# Design review of a minibinder against a Cyclobacterium qasimii response regulator

The target was a two-component response regulator from Cyclobacterium qasimii, possibly a single domain of it.

Target sequence: MNSGRFILIDNDAVNNFLCKLYIKRVSPEIEIVDFILAKECFRYLEEAYSNNSPKPTVLFLDIIMPIMSGWDFLENFNLLDQKIKDQITIYILSSSVDSKDIDFSANNKYIKEYLVKPITLKAIETVYKENNFAS

Starting binder: DRLERLYRIGESLLDAYDRMIDDGGSFSDIREDISDFDDDDSSFISEFLGDGDLSDEEIQRRYLQALRRLLEKFERQ

A model of the two together, with the target as the first chain:
Amino acid sequence: MNSGRFILIDNDAVNNFLCKLYIKRVSPEIEIVDFILAKECFRYLEEAYSNNSPKPTVLFLDIIMPIMSGWDFLENFNLLDQKIKDQITIYILSSSVDSKDIDFSANNKYIKEYLVKPITLKAIETVYKENNFAS
Amino acid sequence: DRLERLYRIGESLLDAYDRMIDDGGSFSDIREDISDFDDDDSSFISEFLGDGDLSDEEIQRRYLQALRRLLEKFERQ
């Protein structure tokens, strides 16, 4: 069994919960970790990924968050050890349909795709297949 | 356990949402499952979710609100 991980960063717990419901439909046993505060995710990344136990990871990142926006997260993500960054594929998941936000994400090398809320089962199925989580 | 019940109720709401999108199903079946979180929440959730003939957009909005109420009650214990 090839087990990946989903990380969810969204200050609205409802979006995190909806994502978890859909992810569990696609892969009932896949690990899911969620954060309401982006800075807590950085602590997790350094602790979980520094022990040389790599695990393919999809990260859903909300842009509009207090204290540290998704764009602020990406700036700090760039500063992480490359070993950590190599394991993580980032998807934006946001309610924003502003073309400037979409264009910025298209020009960011860490972002795989911009997804508009709310998350759908089909989007999760596509992401799951694209990241080869099936064994 | 309470966490397993939370996910079971959430999954039931998701199933009902899917049925409302497809053919106008009802959320009445989950009312008893959520009563442990609040005496009036089963009635409140029913009022937000409604019955068929709603637009997909309105069904989605009501579904997300029901999930929010569920999570709020769970966090209070």
């Amino acid at each position: 069994m090839n087990s990946g991980r989903f990380i969810l960063i969204d200050n609205d717990a409802v979006n995190n919960f909806l994502c978890k419901l859909y992810i569990k439909r696609v892969s009932p046993e896949i690990e899911i970790v969620d954060f309401i505060l982006a800075k807590e995710c950085f602590r997790y990344l350094e602790e979980a990924y520094s022990n040389n136990s790599p695990k393919p990871t999809v990260l859903f990142l909300d842009i509009i968050m207090p204290i540290m926006s998704g764009w602020d997260f990406l700036e700090n993500f760039n500063l992480l050890d490359q070993k950590i960054k190599d394991q993580i594929t980032i998807y934006i998941l946001s309610s924003s349909v502003d073309s400037k936000d979409i264009d910025f994400s298209a020009n960011n090398k860490y972002i795989k795709e911009y997804l508009v809320k709310p998350i759908t089962l089909k989007a999760i199925e596509t992401v799951y297949k694209e990241n080869n989580f099936a064994s | 356990d309470r966490l397993e019940r939370l996910y079971r109720i959430g999954e039931s709401l998701l199933d009902a949402y899917d049925r409302m999108i497809d053919d106008g199903g009802s959320f009445s079946d989950i009312r008893e499952d959520i009563s442990d979180f609040d005496d009036d929440d089963s009635s409140f959730i029913s009022e937000f979710l409604g019955d068929g003939d709603l637009s997909d957009e309105e069904i989605q909005r009501r579904y997300l609100q029901a999930l929010r109420r569920l999570l709020e009650k769970f966090e209070r214990q």

All structures and binding changes described here were computed by a structure prediction model, and none was measured.

## Helix 4 and the target surface around V14

The first design carried L64K, replacing a binder leucine that only grazed the target's V14 and L18. The short version for L64K was no likely change in predicted binding, so the starting design remained the incumbent. The lysine formed a salt bridge with target D12 and a hydrogen bond to N15, gains perhaps offset by the cost of stripping water from these polar groups.

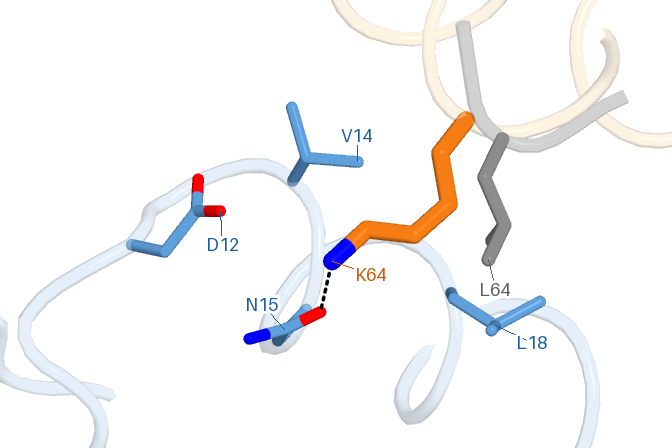
L64K beside target D12, V14, N15 and L18, with the old side chain gray, the new one orange and target residues blue. Throughout, dashed lines are the polar contacts of just the one model drawn; the text follows the consensus of the predictions, so the two can differ.

Y63R/L71D put charges in place of binder Y63, which lay against target L18, and binder L71, which covered target A13, V14 and F17. The pair seemed strongly unfavorable to predicted binding and was dropped. The model could not place the binder reliably. Burying charges against nonpolar side chains was a plausible cause, though either mutation could have been responsible.

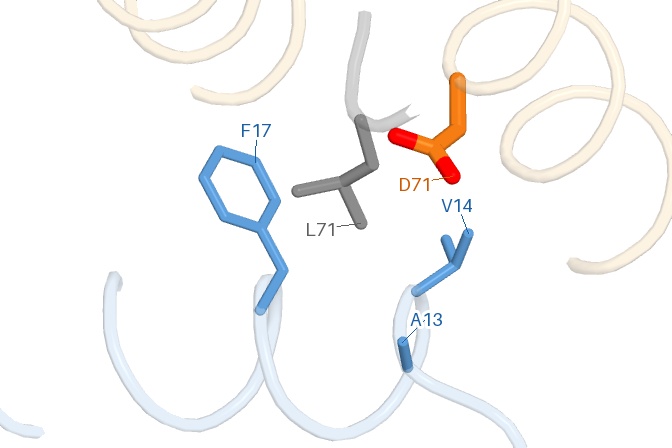
L71D with target A13, V14 and F17.

D1S/Q60R changed the binder's first residue, which had no lasting target contact, and its Q60, which rested on target P118. The predicted affinity came out behind the incumbent's. With no dependable bound arrangement to inspect, the cause stayed unclear, although position 60 was the likelier suspect because it sat at the interface.

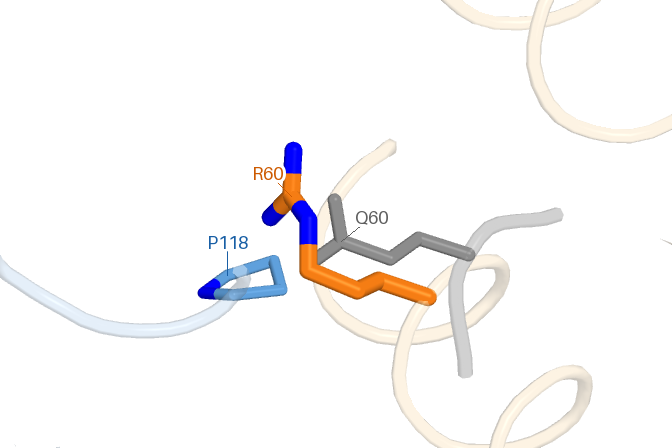
Q60R with target P118.

## Both helices, from target D12 to R25

Y7S/G10L altered binder helix 1, where Y7 lay across target F17, K20, L21 and K24, and G10 just brushed F17 and L21. In short, much worse binding was predicted, and the incumbent stayed. The binder's position became uncertain. Serine may have given up a broad aromatic contact, leucine may have crowded a space that suited glycine, or both.

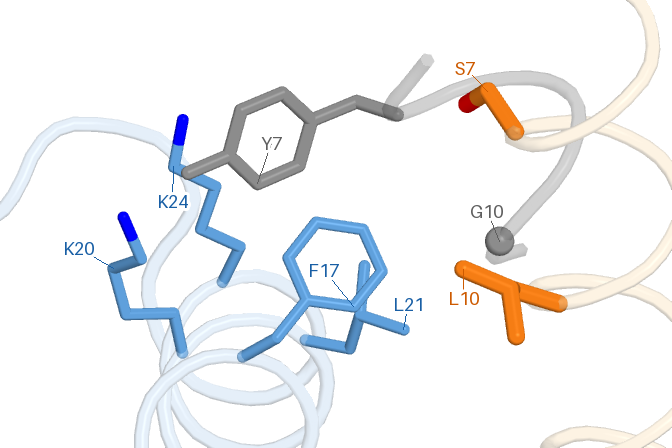
Y7S/G10L with target F17, K20, L21 and K24.

D18T/L71R replaced binder D18, a helix 1 residue salt-bridged to target R25, along with the leucine over target A13, V14 and F17. Placed in the incumbent, the pair appeared highly unfavorable to modelled binding. No trustworthy complex emerged. A charge at position 71 had again accompanied a large loss, suggesting that this patch preferred a hydrophobic partner, although neither charge was tested alone.

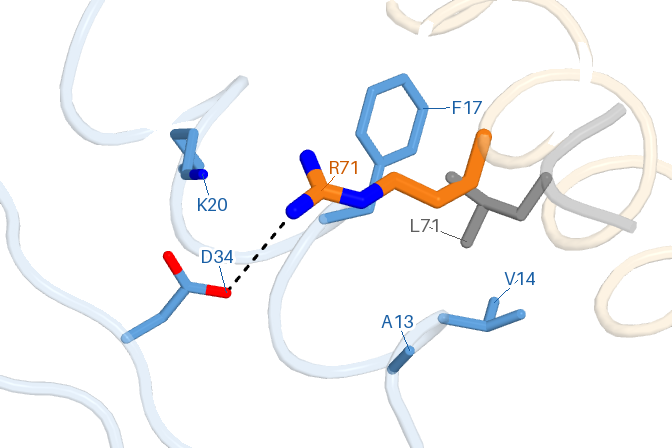
L71R with target A13, V14, F17, K20 and D34.

E11D/R68A shortened binder E11, which lay against target R25 and paired with its charge, and binder R68, which bridged to target D12 and touched V14. Computed affinity fell far behind the incumbent's, and the model settled on no clear binding mode. Alanine could not keep a salt bridge and aspartate may have lacked the reach, but their effects could not be separated.

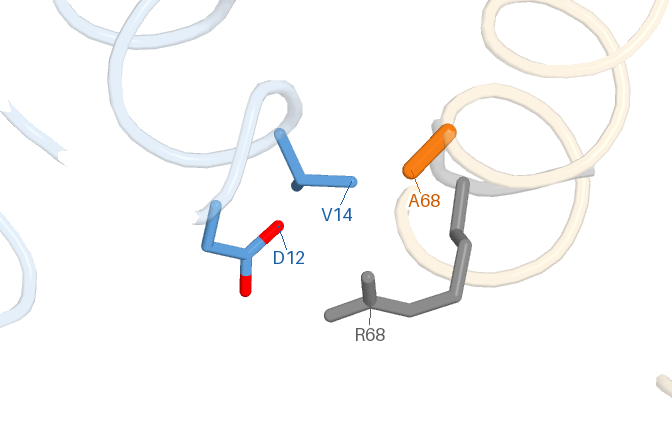
R68A, laid onto the earlier design's pose, with target D12 and V14.

## The surface around target L18 and its margins

Y63F removed the hydroxyl from the binder tyrosine that rested on target L18. The short version was much better predicted binding, and this design became the incumbent. F63 kept the L18 contact, and binder L70 now met target F17. The ring probably supplied the useful packing, while the hydroxyl may have been costly to bury in nonpolar surroundings.

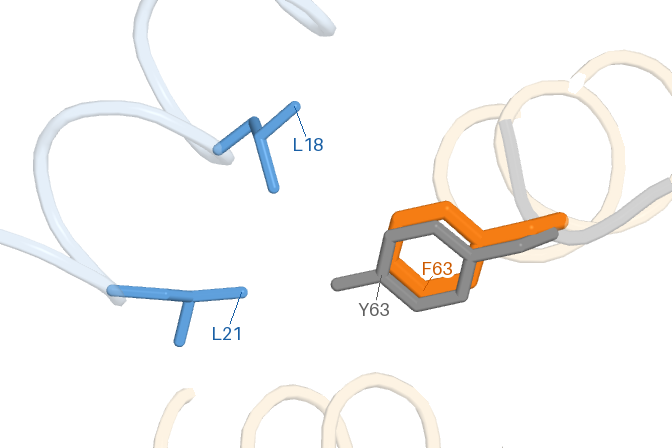
Y63F with target L18 and L21.

S12E added a negative charge at a binder helix 1 position with no persistent target contact. It seemed inconsequential for predicted binding and was not kept. The glutamate did not engage the target either, which probably explained the result.

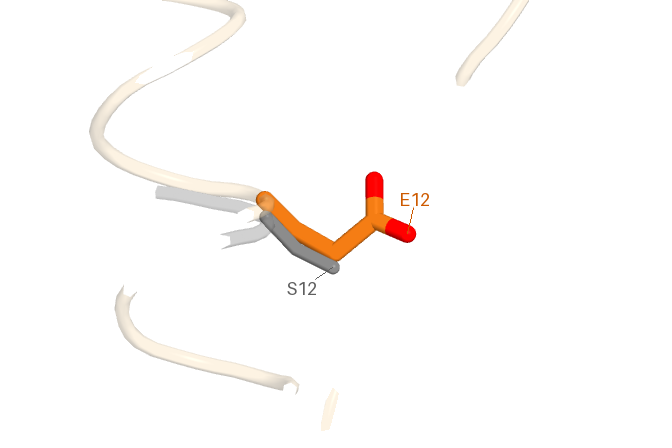
S12E, with no target residue close enough to be drawn.

E11I/L14K replaced the binder glutamate paired with target R25 and the leucine nestled against target L21, Y22 and R25. Set against the incumbent, the expected affinity came out far behind. The complex could not be modelled with confidence. The pair removed an acid and added a base near R25, so repulsion may have compounded the loss of leucine packing.

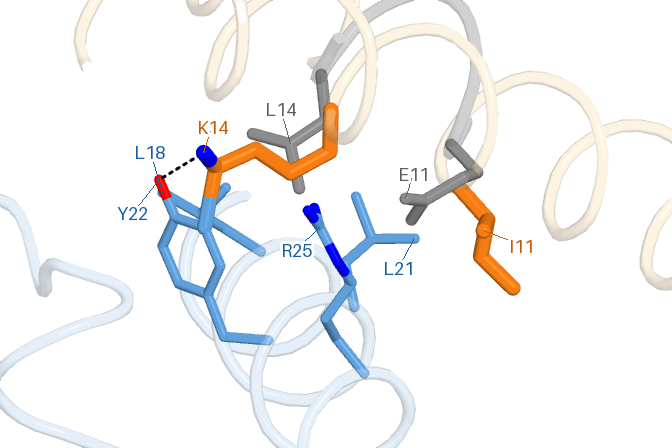
E11I/L14K with target L18, L21, Y22 and R25.

L64V/R68Y changed binder L64, at the fringe of target V14 and L18, and binder R68, which engaged target D12 and V14. In brief, the prediction was worse binding, and neither mutation was retained. V64 only skimmed V14, while Y68 lay against D12 and V14 and hydrogen-bonded to D12. That neutral bond may have been a poor substitute for the salt bridge, though valine could also have contributed.

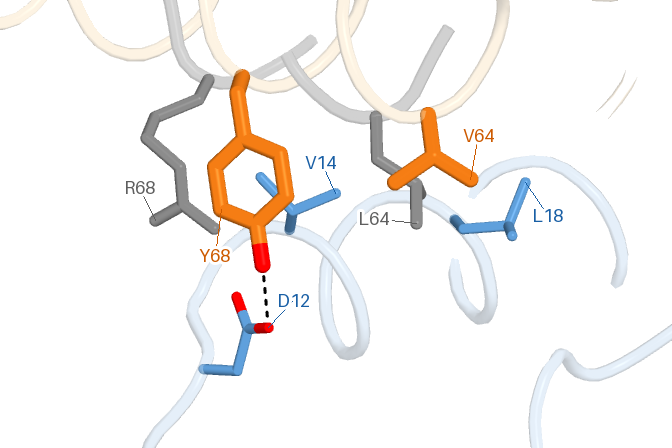
L64V/R68Y with target D12, V14 and L18.

F63V/Q65S shrank the binder ring that contacted target L18, along with a helix 4 glutamine that had no regular target partner. In the incumbent, the pair looked very unfavorable to predicted binding. Neither new residue held a target contact, and binder L67 lost target V14, although binder L14 picked up target L18. Valine was probably too short to replace the ring, but it was not tested alone.

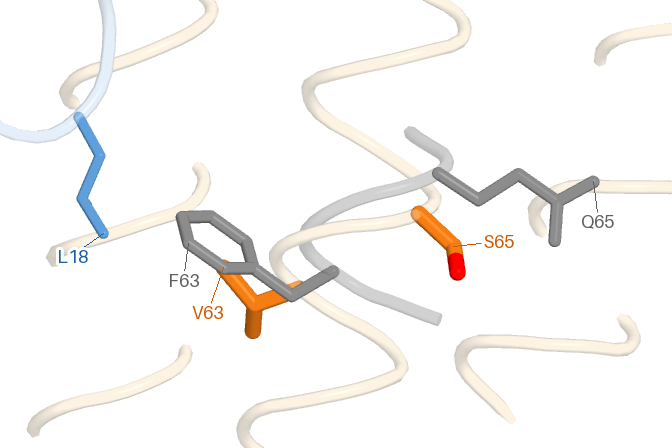
F63V/Q65S with target L18.

L64M put a longer, flexible side chain where the binder's leucine lightly touched target V14 and L18. Its predicted affinity came out about even, and the incumbent stood. Methionine made fuller contact with both residues. As with lysine, extra contacts from this position apparently added little.

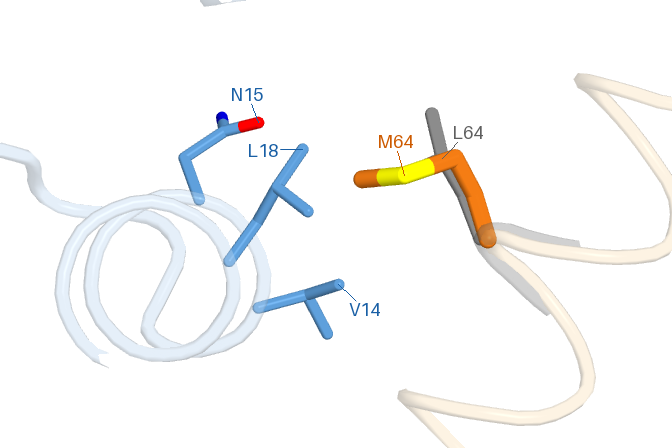
L64M with target V14, N15 and L18.

## The F17 patch and the charged ends of the target site

S46P/L71Y combined a mutation in binder helix 3, where S46 had no stable target contact, with replacement of the leucine over target A13, V14 and F17. The short version was better predicted binding, and both mutations entered the incumbent. Y71 covered the same residues, P46 stayed off the target, and binder L70 lost its contact with F17. The broader ring may have fitted the patch better, though an effect of proline on the binder's fold could not be excluded.

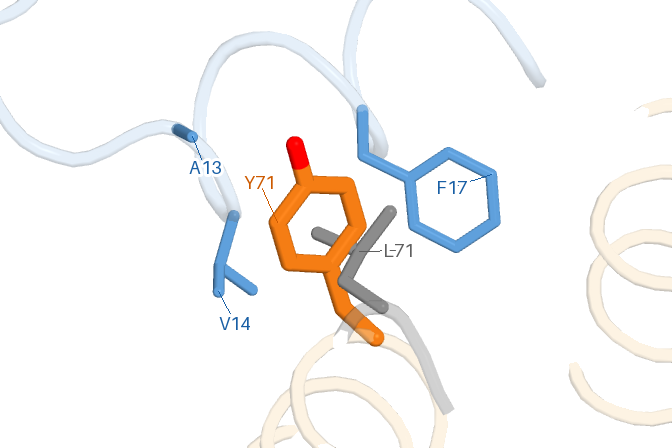
L71Y with target A13, V14 and F17.

D18V/F74I replaced a binder aspartate bridged to target R25 and a helix 4 phenylalanine with no consistent target contact. The pair appeared favorable to modelled binding and was carried forward. V18 lay against R25, while binder E11 lost both its packing and its salt bridge there. Binder F63, L64 and L67 gained contacts with target Y22, L18 and L21, respectively, and L67 left V14. The binder may have settled into better hydrophobic packing at the expense of exposed charge pairs, but neither mutation could be credited alone.

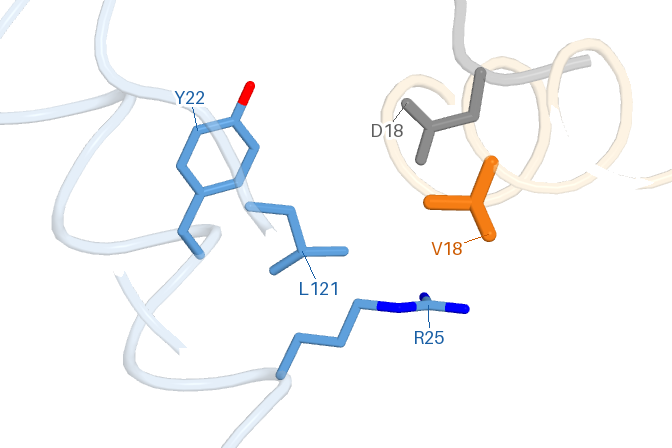
D18V with target Y22, R25 and L121.

D15E/R68Q lengthened binder D15, salt-bridged to target R25, and neutralized binder R68, the partner of target D12 and V14. Predicted affinity came out far behind the incumbent's, and the binder had no well-defined placement. Every design that replaced R68 had fared worse, which suggested that its bridge to D12 mattered, though each carried a second mutation.

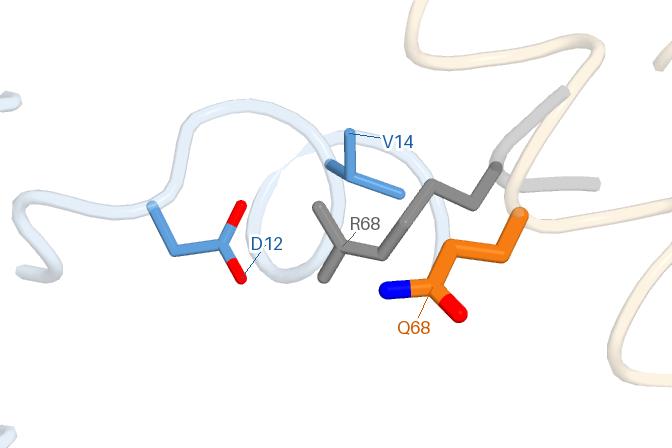
R68Q, laid onto the earlier design's pose, with target D12 and V14.

Y71T put a small polar residue in place of the binder ring spanning target A13, V14 and F17. Put briefly, much worse binding was expected, and tyrosine stayed. Threonine reached A13 and V14 but not F17. Binder L70 and I74 picked up F17, while binder L6 lost it and Y7 lost target K20 and L21. A large side chain at 71 therefore seemed necessary to cover F17 and keep helix 1 seated.

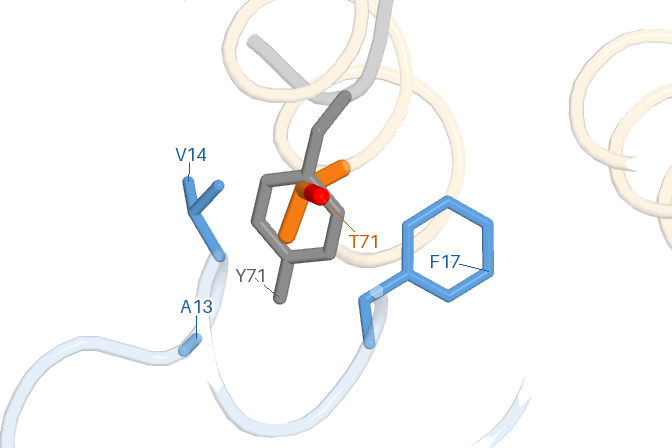
Y71T with target A13, V14 and F17.

## The interface as a whole

The best design was D18V/S46P/Y63F/L71Y/F74I, predicted to bind far better than the starting binder, with a confidently modelled interface.

Final binder: DRLERLYRIGESLLDAYVRMIDDGGSFSDIREDISDFDDDDSSFIPEFLGDGDLSDEEIQRRFLQALRRLYEKIERQ

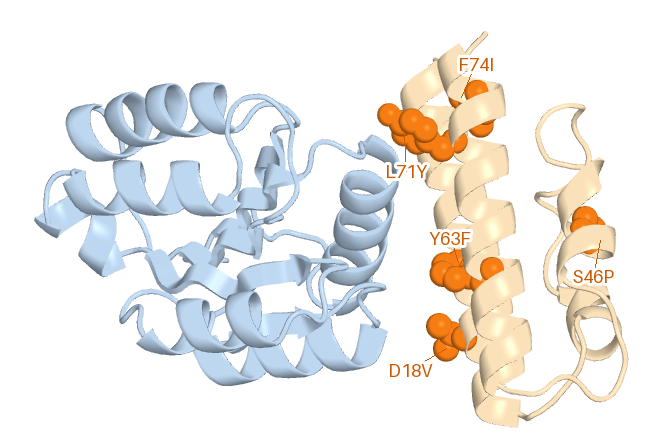
The final complex, with the target pale blue, the binder pale orange and side chains that differ from the start as orange spheres.

The predictions favored a hydrophobic face on binder helices 1 and 4, covering target V14, F17, L18, L21 and Y22. The clearest evidence, from single mutations, supported phenylalanine over tyrosine at binder position 63 and a side chain at 71 large enough to reach target F17, such as tyrosine. Paired mutations suggested keeping the binder's aromatic Y7, small G10 and nonpolar L14. Binder L6 and L67 also lined this face but were never varied.

At the ends of the site, the predictions favored retaining binder R68 opposite target D12 and binder D15 opposite target R25. Further salt bridges to R25 appeared dispensable, and valine was accommodated at binder position 18. Single mutations at binder positions 12 and 64 made little difference. The changes to avoid, on these predictions, were charges at binder positions 14, 63 and 71, small side chains at 7, 63 and 71, and loss of R68, with the caution that most were seen only alongside another mutation.